# Changing an antibody Fv against a Methanosarcina CpXC domain-containing protein

Target, a CpXC domain-containing protein from Methanosarcina: MNNTKSCEVRCTKCRNWFSSQLLQFEDEESFLHSIMYKNREPCPYCNAVVTYDKEIMRFVEKDGTGKVVKETRYLYDF

Starting Fv, with heavy (HC) and light (LC) chains each numbered sequentially: VH: QVQLQESGPGLVKPSETLSLTCTVSGGSISNYYLSWIRQPPGKGLEWIGYIVPRVLTNYNPSLKSRVTISVDTAKNQFSLNLNSVTAADTAVYYCARESPNVKPRRGEPELENVWGQGTPVTVSS VL: DIVMTQSPLSLPVTPGEPASMSCRSSQSLLNSLGYSLLDWYLQKPGQSPQLLIYLNSFRYSGVSDRFSGSGSGTNFTLKISRVEAEDVGVYYCMQSYSPPETFGPGTKVDIK

The two are predicted to dock like this:
């Protein structure tokens, strides 16, 4: 029924996307207009500690089956 | 208002363990960097480490072998244990609760950076 | 460890005048997004440190627009456009680019 919104990080070791336990945003516009830098989290799949800036993050909406129906990636401010 | 208060003994004998607790009121400890910082008398600031509850810990390598930072979610507290202290560990100890590294969108709530008032600890025989 | 240095270590000021102080890092603090991960803190007498500037140039909530940060990479400046008596204290720069986070030795600002 309701899509879920999540800010995700791309693990630099195993390349899986994982939902951040540290950084979440209410909507796409908050994600796009915020600057995120040098946060650290362990990847839940491979346990590598990922240090991340906005470049390896995404904001996603997923449907009830967990499929990504909308994805927003980092872009430089134009 | 979020407030942080350090507590613990002000005097610790050499070779013993320094134990401090930071009590957080008016806000959560989840999804924050919960840090300990110290300041030796008449000197500058030294970062000890932080914990993000259930996510990770990160310690200053110069102290890593002696330091543990932990949380008590039920009491809304986080703690510092520093083992095998010497006179060099005499300092004012601060706790801090810091938002993740983010510059928020204009018009949205500002990031948080709140420190306790500090608690002096002397290591002496 | 990234070494942070500050100059001058002592800065006598006169209320109403501008003041400026420098911070240098032993390596670049510039991230892939083009921001320098350099913060400024003020520790007023008898108080804990308080955040003034983050990402080199953004003022923290409630900080007067008399304060500004500038510079890039390894060389940073904090300016006070008009010094007030409440600005007395020790100003620390801090880098969060690479663990461990490290502070400069501080610039002590006092009224002449």
């Amino acid at each position: 029924m309701n899509n879920t919104k999540s800010c995700e990080v791309r693990c630099t070791k195993c390349r899986n996307w994982f939902s951040s336990q540290l950084l979440q945003f209410e909507d796409e516009e908050s994600f796009l207009h915020s600057i995120m830098y040098k946060n650290r989290e362990p990847c839940p799949y491979c346990n590598a500690v990922v240090t991340y800036d906005k470049e390896i993050m995404r904001f996603v909406e997923k449907d009830g089956t967990g499929k990504v129906v909308k994805e927003t990636r980092y872009l430089y401010d134009f | 208002q979020v407030q942080l208060q350090e507590s613990g003994p002000g005097l610790v004998k050499p070779s013993e363990t320094l134990s401090l607790t930071c009590t957080v009121s008016g806000g959560s400890i989840s999804n924050y960097y919960l840090s300990w910082i110290r300041q030796p008398p008449g000197k500058g600031l030294e970062w000890i480490g932080y914990i993000v509850p259930r996510v990770l810990t990160n310690y200053n390598p110069s102290l890593k072998s002696r330091v543990t930072i932990s949380v008590d979610t039920a009491k809304n507290q986080f703690s510092l244990n520093l083992n095998s202290v010497t006179a060099a560990d005499t300092a004012v100890y601060y706790c801090a609760r810091e938002s993740p590294n983010v510059k928020p969108r204009r018009g949205e709530p500002e990031l948080e950076n709140v420190w306790g008032q500090g608690t002096p600890v002397t290591v002496s025989s | 460890d990234i070494v942070m240095t500050q100059s001058p270590l002592s800065l006598p000021v006169t209320p109403g005048e501008p003041a400026s102080m420098s911070c240098r890092s032993s390596q670049s603090l510039l991230n892939s997004l083009g921001y320098s991960l350099l913060d400024w803190y003020l520790q007023k007498p008898g108080q804990s440190p308080q955040l003034l500037i983050y990402l080199n140039s953004f003022r923290y909530s409630g900080v007067s627009d008399r304060f500004s940060g500038s510079g890039s990479g390894t060389n940073f400046t904090l300016k006070i456009s008009r010094v007030e008596a409440e600005d007395v204290g020790v100003y620390y720069c801090m880098q969060s680019y690479s663990p461990p986070e490290t502070f400069g030795p501080g610039t002590k600002v006092d009224i002449k």

All structures and binding outcomes here are computational predictions, and none has been measured.

## HC arginine 105 to lysine; LC asparagine 31 to tyrosine

Problem: HC Arg105 touches target Glu29, His33 and Ser34; LC Asn31 touches target Asp53. What verdict would you give this mutant against the parent, the best design so far?

Solution: Unfavourable; predicted binding falls sharply, so the parent stays. Lys105 has no steady contact. Tyr31 adds target Met36 and Tyr52, but neighbouring LC Ser32 and Leu33 lose contacts, suggesting the ring crowds its loop.

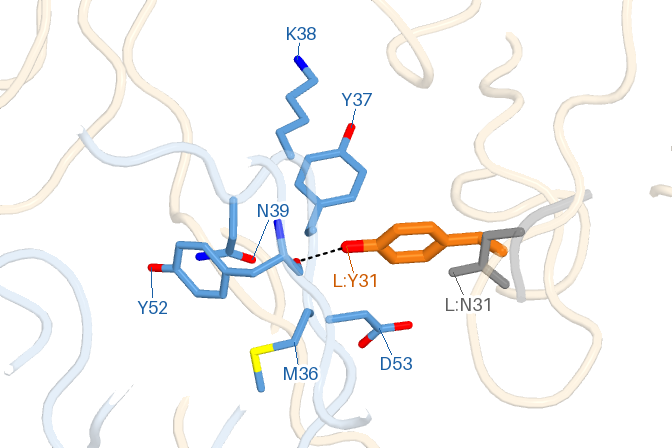
LC asparagine 31 (gray) to tyrosine (orange), with target Met36, Tyr52 and Asp53 (blue). Dashes in these pictures mark polar contacts in a single prediction; only those that persist from model to model count as bonds in the text.

## HC arginine 105 to lysine; LC phenylalanine 58 to methionine

Problem: HC Arg105 meets target Glu29, His33 and Ser34; LC Phe58 rests on target Ile35. If the parent acquires both changes, which way does binding move?

Solution: Downward, the prediction says. Lys105 keeps only His33, and Met58 leaves Ile35. Arginine's broad tip or phenylalanine's rigid ring may fit better than their flexible replacements.

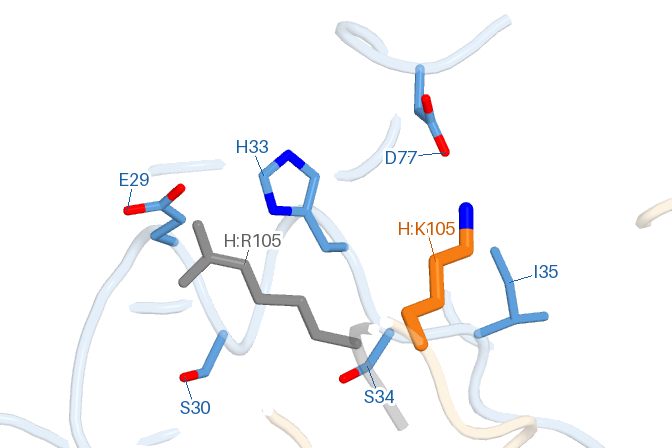
HC arginine 105 to lysine, with target Glu29, His33 and Ser34.

## HC valine 55 to isoleucine and proline 104 to tyrosine

Problem: HC Val55 contacts target Gln21 and Glu41; HC Pro104 grazes target His33 and Ser34. Would you expect these changes to help engagement?

Solution: No, they are predicted to hinder it. Ile55 trades Glu41 for target Leu22, and Tyr104 meets target His33 and Ile35. HC Arg105 and Glu108 lose hydrogen bonds, perhaps because proline helps shape their loop, CDR-H3.

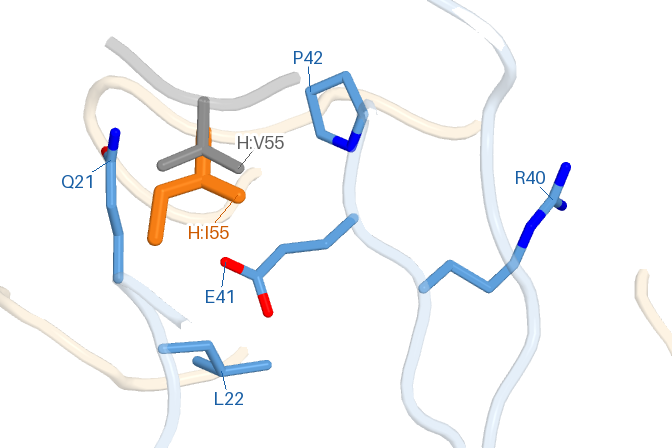
HC valine 55 to isoleucine, with target Gln21, Leu22 and Glu41.

## HC proline 104 to valine; LC leucine 37 to phenylalanine

Problem: HC Pro104 skims target His33 and Ser34; LC Leu37 lies against target Tyr37 and Lys38. Imagine both changed: how does affinity compare?

Solution: Predicted affinity is lower than the parent's. Val104 skims only His33, and Phe37 loses Lys38, which pairs with HC Glu98. HC Tyr33 and Asn101 lose contacts despite gains elsewhere, suggesting a disturbed central fit.

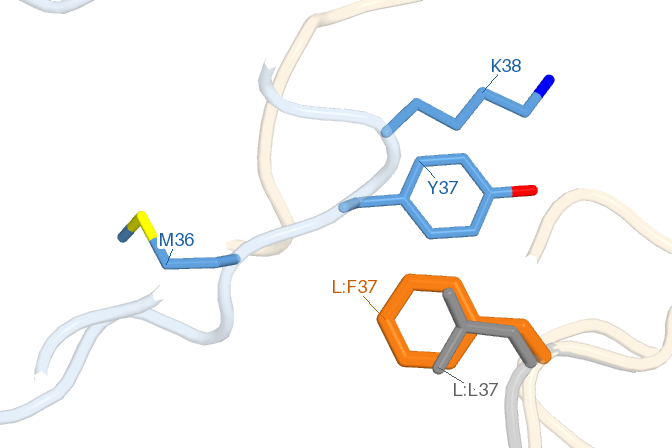
LC leucine 37 to phenylalanine, with target Tyr37 and Lys38.

## LC serine 32 to lysine and tyrosine 35 to asparagine

Problem: In CDR-L1, Ser32 hydrogen-bonds to target Asp53 and Glu55, and Tyr35 covers target Ile35. Are these changes neutral for binding?

Solution: No, they are predicted to be very detrimental. Lys32 touches Glu55 but makes neither hydrogen bond, and Asn35 hardly reaches Ile35. Complementary charge apparently cannot make up for lost bonds and hydrophobic cover.

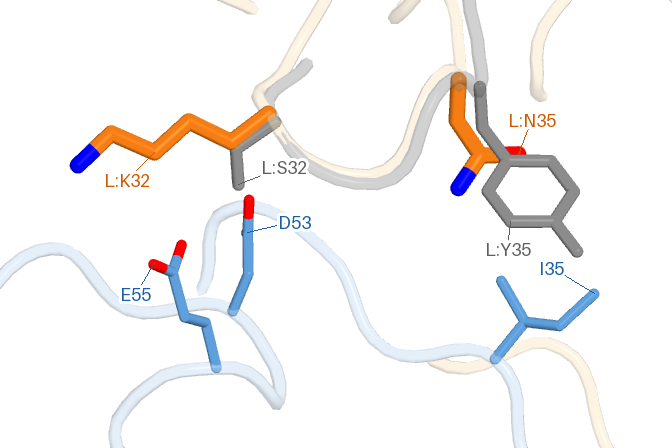
LC serine 32 to lysine and tyrosine 35 to asparagine, with target Ile35, Asp53 and Glu55.

## HC valine 55 to isoleucine; LC glutamate 101 to tyrosine

Problem: HC Val55 touches target Gln21 and Glu41; LC Glu101 has no steady target contact. What is your verdict?

Solution: Favourable; predicted binding rises, and this mutant becomes the parent. Ile55 contacts target Gln21 and Leu22, while Tyr101 brushes target Arg40, whose backbone now bonds to HC Tyr33. Added hydrophobic contact may help, but Ile55 also appears in an unfavourable mutant, so its companion change matters.

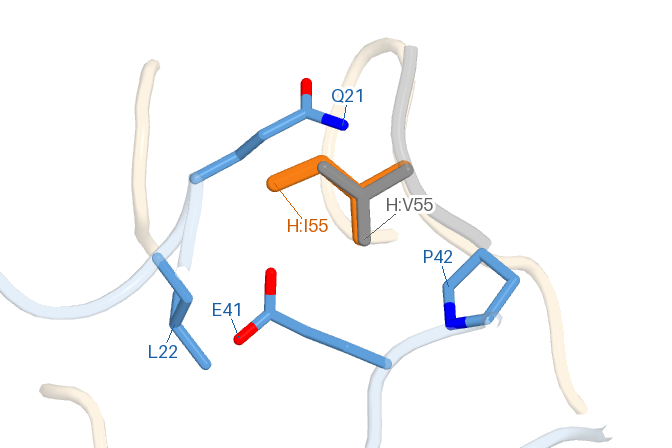
HC valine 55 to isoleucine, with target Gln21, Leu22 and Glu41.

## HC leucine 56 to valine; LC serine 96 to aspartate

Problem: HC Leu56 rests against target Arg40 and Val49; LC Ser96 grazes target Lys38. Supposing the parent takes these changes, where does binding go?

Solution: Most likely downward, by prediction. Val56 seems too short to hold its neighbours, and Asp96 only brushes target Tyr37 and Lys38, adding charge without a salt bridge.

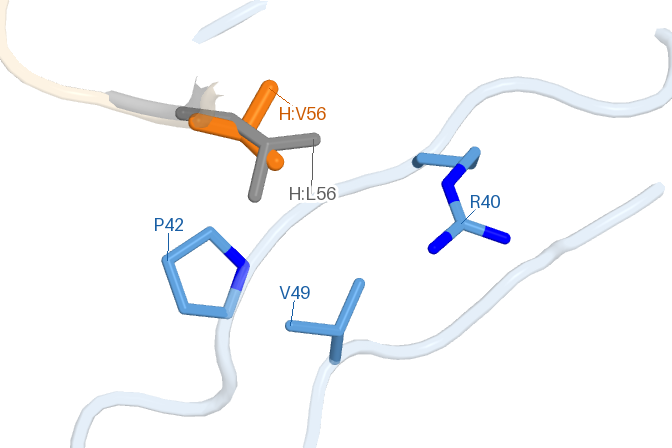
HC leucine 56 to valine, with target Arg40, Pro42 and Val49.

## LC tyrosine 35 to valine and tyrosine 97 to glutamate

Problem: LC Tyr35 covers target Ile35; LC Tyr97 lies along target Lys38. Should these changes help engagement?

Solution: No, they are expected to hinder it greatly. Glu97 forms a salt bridge with Lys38, but Val35 scarcely reaches Ile35. The lost aromatic cover plausibly outweighs the new pairing.

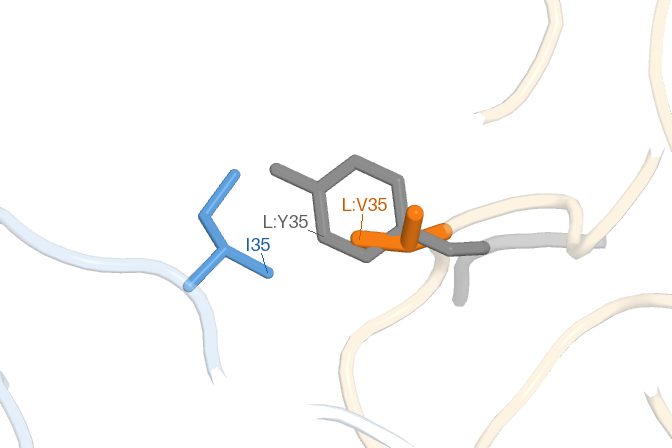
LC tyrosine 35 to valine, with target Ile35.

## LC asparagine 31 to histidine and leucine 55 to isoleucine

Problem: LC Asn31 hydrogen-bonds to target Asp53; LC Leu55 touches target Tyr37. Picture a mutant differing only here: how does affinity compare?

Solution: Modelled affinity is lower. Both contacts survive, and His31 adds target Lys38, but LC Ser32 and Leu33 lose their hold on Asp53. As with tyrosine, a ring at LC 31 may displace its neighbours.

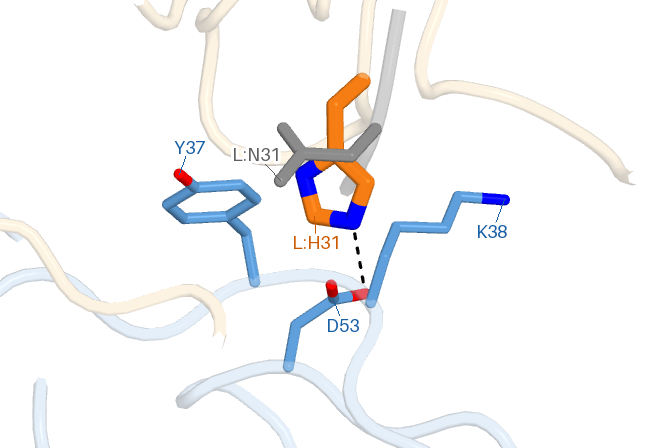
LC asparagine 31 to histidine, with target Lys38 and Asp53.

## HC glutamate 98 to arginine and asparagine 101 to valine

Problem: In CDR-H3, Glu98 lacks steady target contact, while Asn101 hydrogen-bonds with target Tyr37, Lys38 and Asn39. Is this pair neutral?

Solution: No, it is predicted to be beneficial, and is carried forward. Arg98 lies against target Tyr37, Val101 settles among target Leu23, Phe25 and Met36, and HC Pro100 and Val102 gain backbone hydrogen bonds. Hydrophobic burial and these bonds may repay asparagine's lost network, though neither change is tested alone.

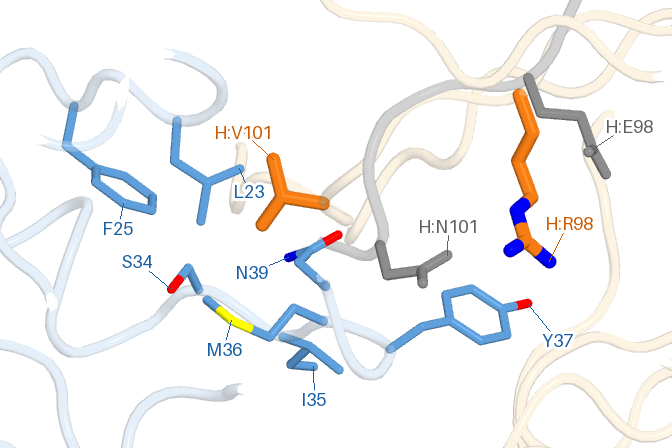
HC asparagine 101 to valine and glutamate 98 to arginine, with target Leu23, Phe25, Met36 and Tyr37.

## HC arginine 98 to phenylalanine and proline 100 to methionine; LC tyrosine 54 to isoleucine and proline 99 to leucine

Problem: HC Arg98 and, faintly, LC Tyr54 touch target Tyr37. HC Pro100 meets target Leu22, Leu23 and Asn39; LC Pro99 meets target Arg40. What verdict fits?

Solution: Unfavourable; computed binding drops steeply. The LC contacts persist, but Phe98 loses Tyr37 and Met100 keeps only Leu22, which suggests a poorer CDR-H3 fit.

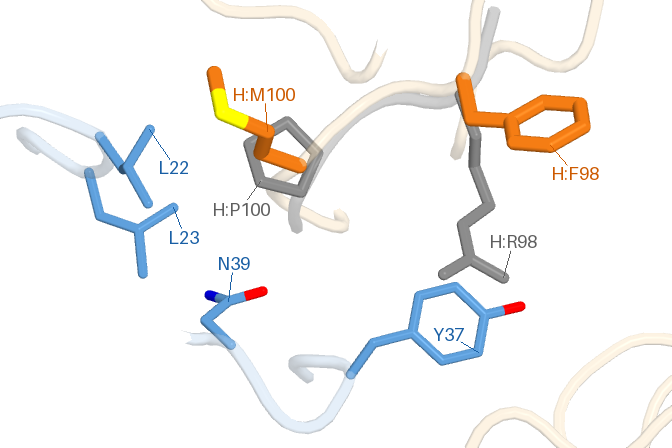
HC proline 100 to methionine and arginine 98 to phenylalanine, with target Leu22, Leu23, Tyr37 and Asn39.

## HC valine 102 to isoleucine and proline 109 to isoleucine; LC leucine 37 to arginine and serine 98 to tyrosine

Problem: HC Val102 holds target Ile35, which HC Pro109 grazes. LC Leu37 contacts target Tyr37 and Lys38; LC Ser98 skims target Arg40. With these changes, which way would binding move?

Solution: Far downward, in the prediction. Ile102 keeps Ile35, Ile109 loses it, and Tyr98 stays marginal. Arg37 bonds to target Met36 and Asp53 but leaves Lys38. As with phenylalanine, it may fit worse than leucine, though the contacts hardly explain so large a fall.

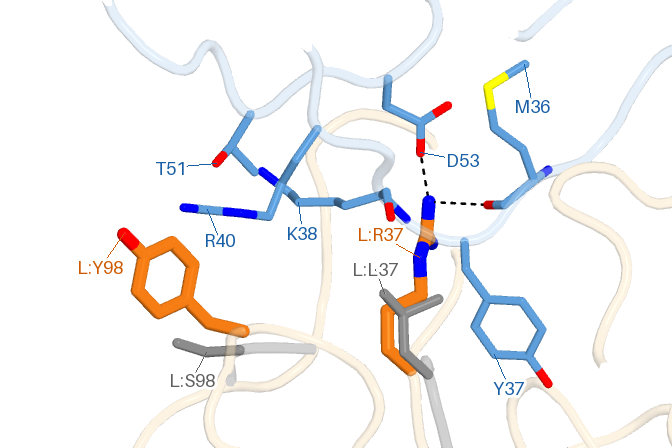
LC leucine 37 to arginine and serine 98 to tyrosine, with target Met36, Lys38, Arg40 and Asp53.

## HC asparagine 31 to aspartate; LC serine 98 to arginine

Problem: HC Asn31 hydrogen-bonds to the backbone of target Gln21 and Leu22; LC Ser98 brushes target Arg40. Would you expect better engagement?

Solution: No, predicted engagement is much poorer, and no reliable pose emerges. Possibly aspartate cannot replace asparagine as a hydrogen-bond donor, or Arg98 repels target Arg40.

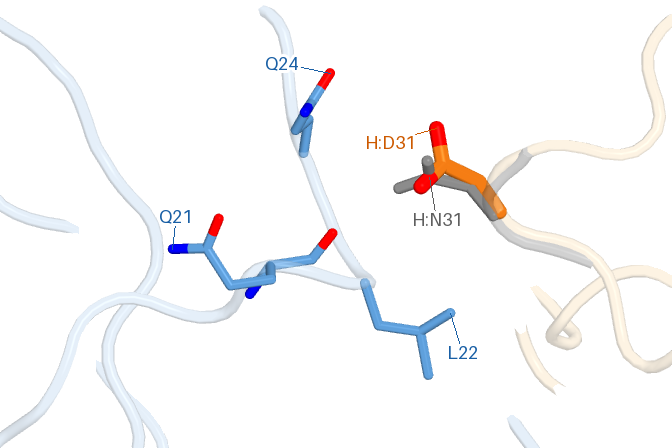
HC asparagine 31 to aspartate, overlaid on the parent's pose, with target Gln21 and Leu22.

## HC asparagine 31 to leucine, isoleucine 55 to proline, proline 100 to histidine and leucine 111 to isoleucine

Problem: HC Asn31, Ile55 and Pro100 all contact target Leu22; HC Leu111 touches target Tyr37. Imagine all four changed: how does affinity compare?

Solution: Predicted affinity is far lower, and the mutant cannot be placed confidently. Removing asparagine's amide while adding one proline and deleting another may dismantle the site around Leu22.

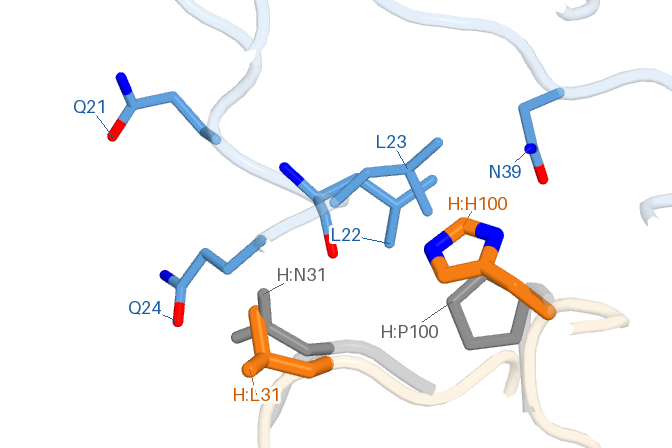
HC proline 100 to histidine and asparagine 31 to leucine, overlaid on the parent's pose, with target Gln21, Leu22 and Leu23.

## HC leucine 56 to tyrosine; LC serine 98 to arginine

Problem: HC Leu56 presses on target Arg40, which LC Ser98 only grazes. Are these changes neutral?

Solution: No, they are computed to be strongly detrimental. The pose shifts, neither new residue makes steady contact, and CDR-H3 contacts with target Leu23 and Asn39 are lost. Bulk or positive charge near Arg40 may be responsible.

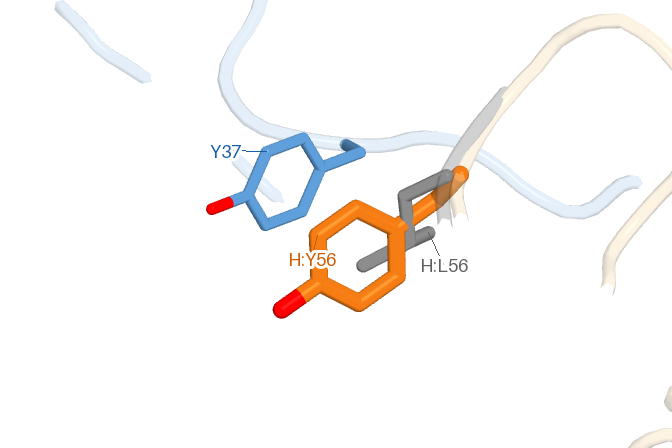
HC leucine 56 to tyrosine, with the parent overlaid on the mutant's pose and target Tyr37 shown.

## LC leucine 33 to methionine and tyrosine 97 to glutamate

Problem: LC Leu33 touches target Ile35, Lys54 and Tyr74; LC Tyr97 touches target Lys38. What verdict would you give?

Solution: Neutral; predicted binding is about flat, and the parent stays. Met33 keeps leucine's contacts, while Glu97 holds Lys38 and adds a salt bridge. This tolerance suggests that losing LC Tyr35 explains the earlier Glu97 mutant's fall, although the parents differ.

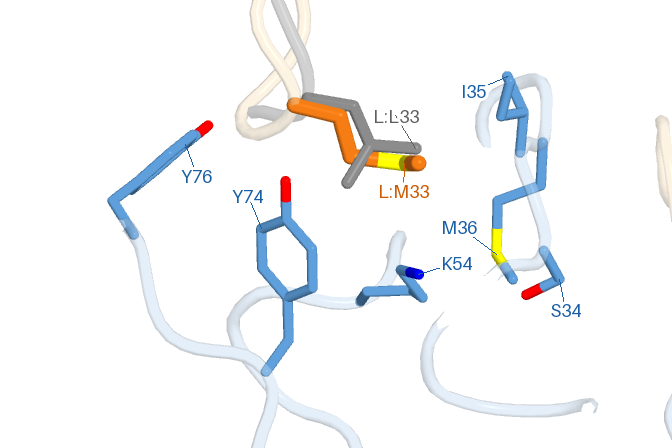
LC leucine 33 to methionine, with target Ile35, Lys54 and Tyr74.

## HC valine 101 to proline; LC leucine 37 to phenylalanine

Problem: HC Val101 sits among target Leu23, Phe25 and Met36; LC Leu37 meets target Tyr37 and Lys38. If the parent acquires both changes, where does binding move?

Solution: Steeply downward, by prediction, with no trustworthy pose. Proline may distort CDR-H3, and LC Phe37 already features in another unfavourable mutant, so either could contribute.

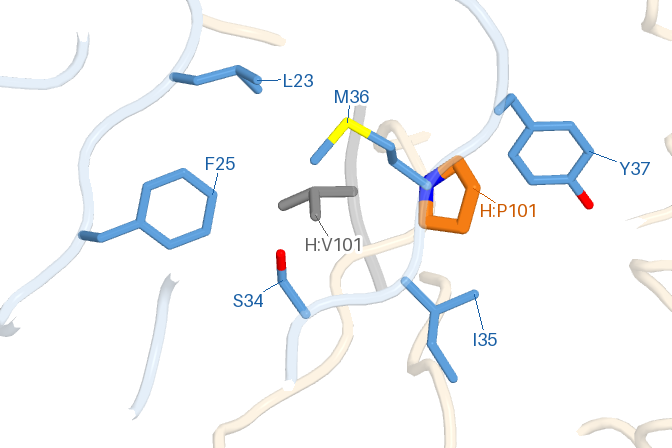
HC valine 101 to proline, overlaid on the parent's pose, with target Leu23, Phe25 and Met36.

## HC leucine 56 to isoleucine and asparagine 58 to aspartate; LC leucine 33 to glutamate and tyrosine 54 to asparagine

Problem: HC Leu56 and, faintly, Asn58 touch target Arg40. LC Leu33 meets target Ile35, Lys54 and Tyr74; LC framework Tyr54 skims target Tyr37. Should these changes help engagement?

Solution: Yes, they are predicted to help, and all are kept. Ile56 contacts target Arg40 and Val49, and Asp58 forms a salt bridge with Arg40. Glu33 retains leucine's contacts, pairs with Lys54 and bonds to target Met36's backbone; Asn54 hydrogen-bonds to Tyr37. Matched charges plausibly outweigh HC Val101's loss of target Phe25 and Met36, but no single change can be credited.

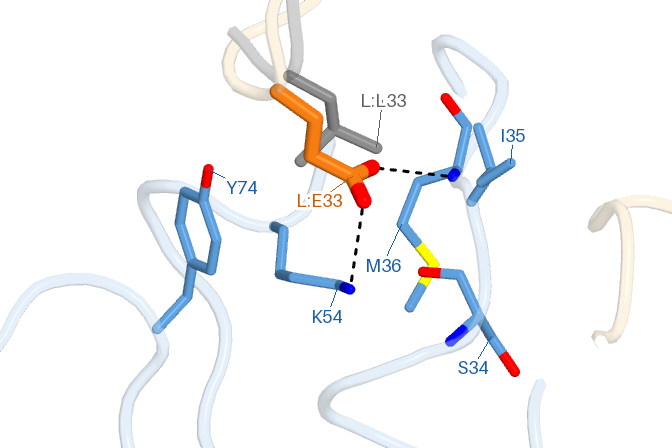
LC leucine 33 to glutamate, with target Ile35, Met36, Lys54 and Tyr74.

## The resulting design

This last mutant is the best overall, with predicted binding far better than the starting Fv's. It carries HC Ile55, Ile56, Asp58, Arg98 and Val101, and LC Glu33, Asn54 and Tyr101.

Final sequence: VH: QVQLQESGPGLVKPSETLSLTCTVSGGSISNYYLSWIRQPPGKGLEWIGYIVPRIITDYNPSLKSRVTISVDTAKNQFSLNLNSVTAADTAVYYCARRSPVVKPRRGEPELENVWGQGTPVTVSS VL: DIVMTQSPLSLPVTPGEPASMSCRSSQSLLNSEGYSLLDWYLQKPGQSPQLLINLNSFRYSGVSDRFSGSGSGTNFTLKISRVEAEDVGVYYCMQSYSPPYTFGPGTKVDIK

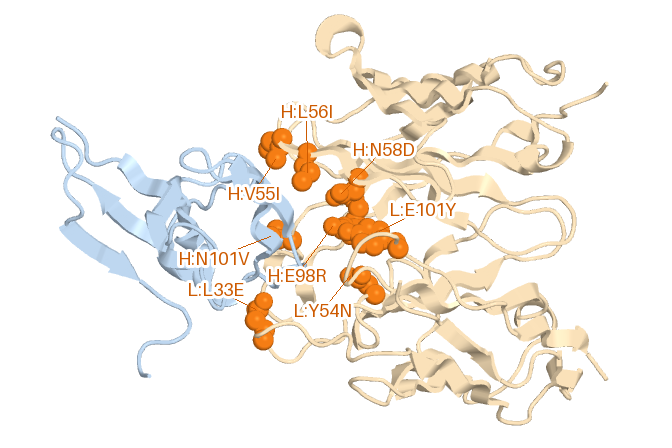
The whole final complex, with the target pale blue, the binder pale orange and changed side chains as orange spheres.

## What this target wants

The predictions favour a binder that covers target Ile35 through Arg40. HC Pro100 and Val102 supply backbone hydrogen bonds, aromatic LC Tyr35 covers Ile35, and LC Leu37 and HC Arg98 flank Tyr37. Around target Leu22 and Leu23, they favour an amide at HC 31 and compact hydrophobic residues at HC 55, 100 and 101.

Acids at HC 58 and LC 33 appear to suit target Arg40 and Lys54, with leucine or isoleucine at HC 56. Small polar residues are favoured at LC 31 and 32, near target Asp53.

Since every mutant combines changes, the cautions are inferences. The predictions favour avoiding rings at LC 31, larger residues at LC 37, small ones at LC 35, arginine at LC 98, lysine at HC 105, and adding or removing prolines in CDR-H3.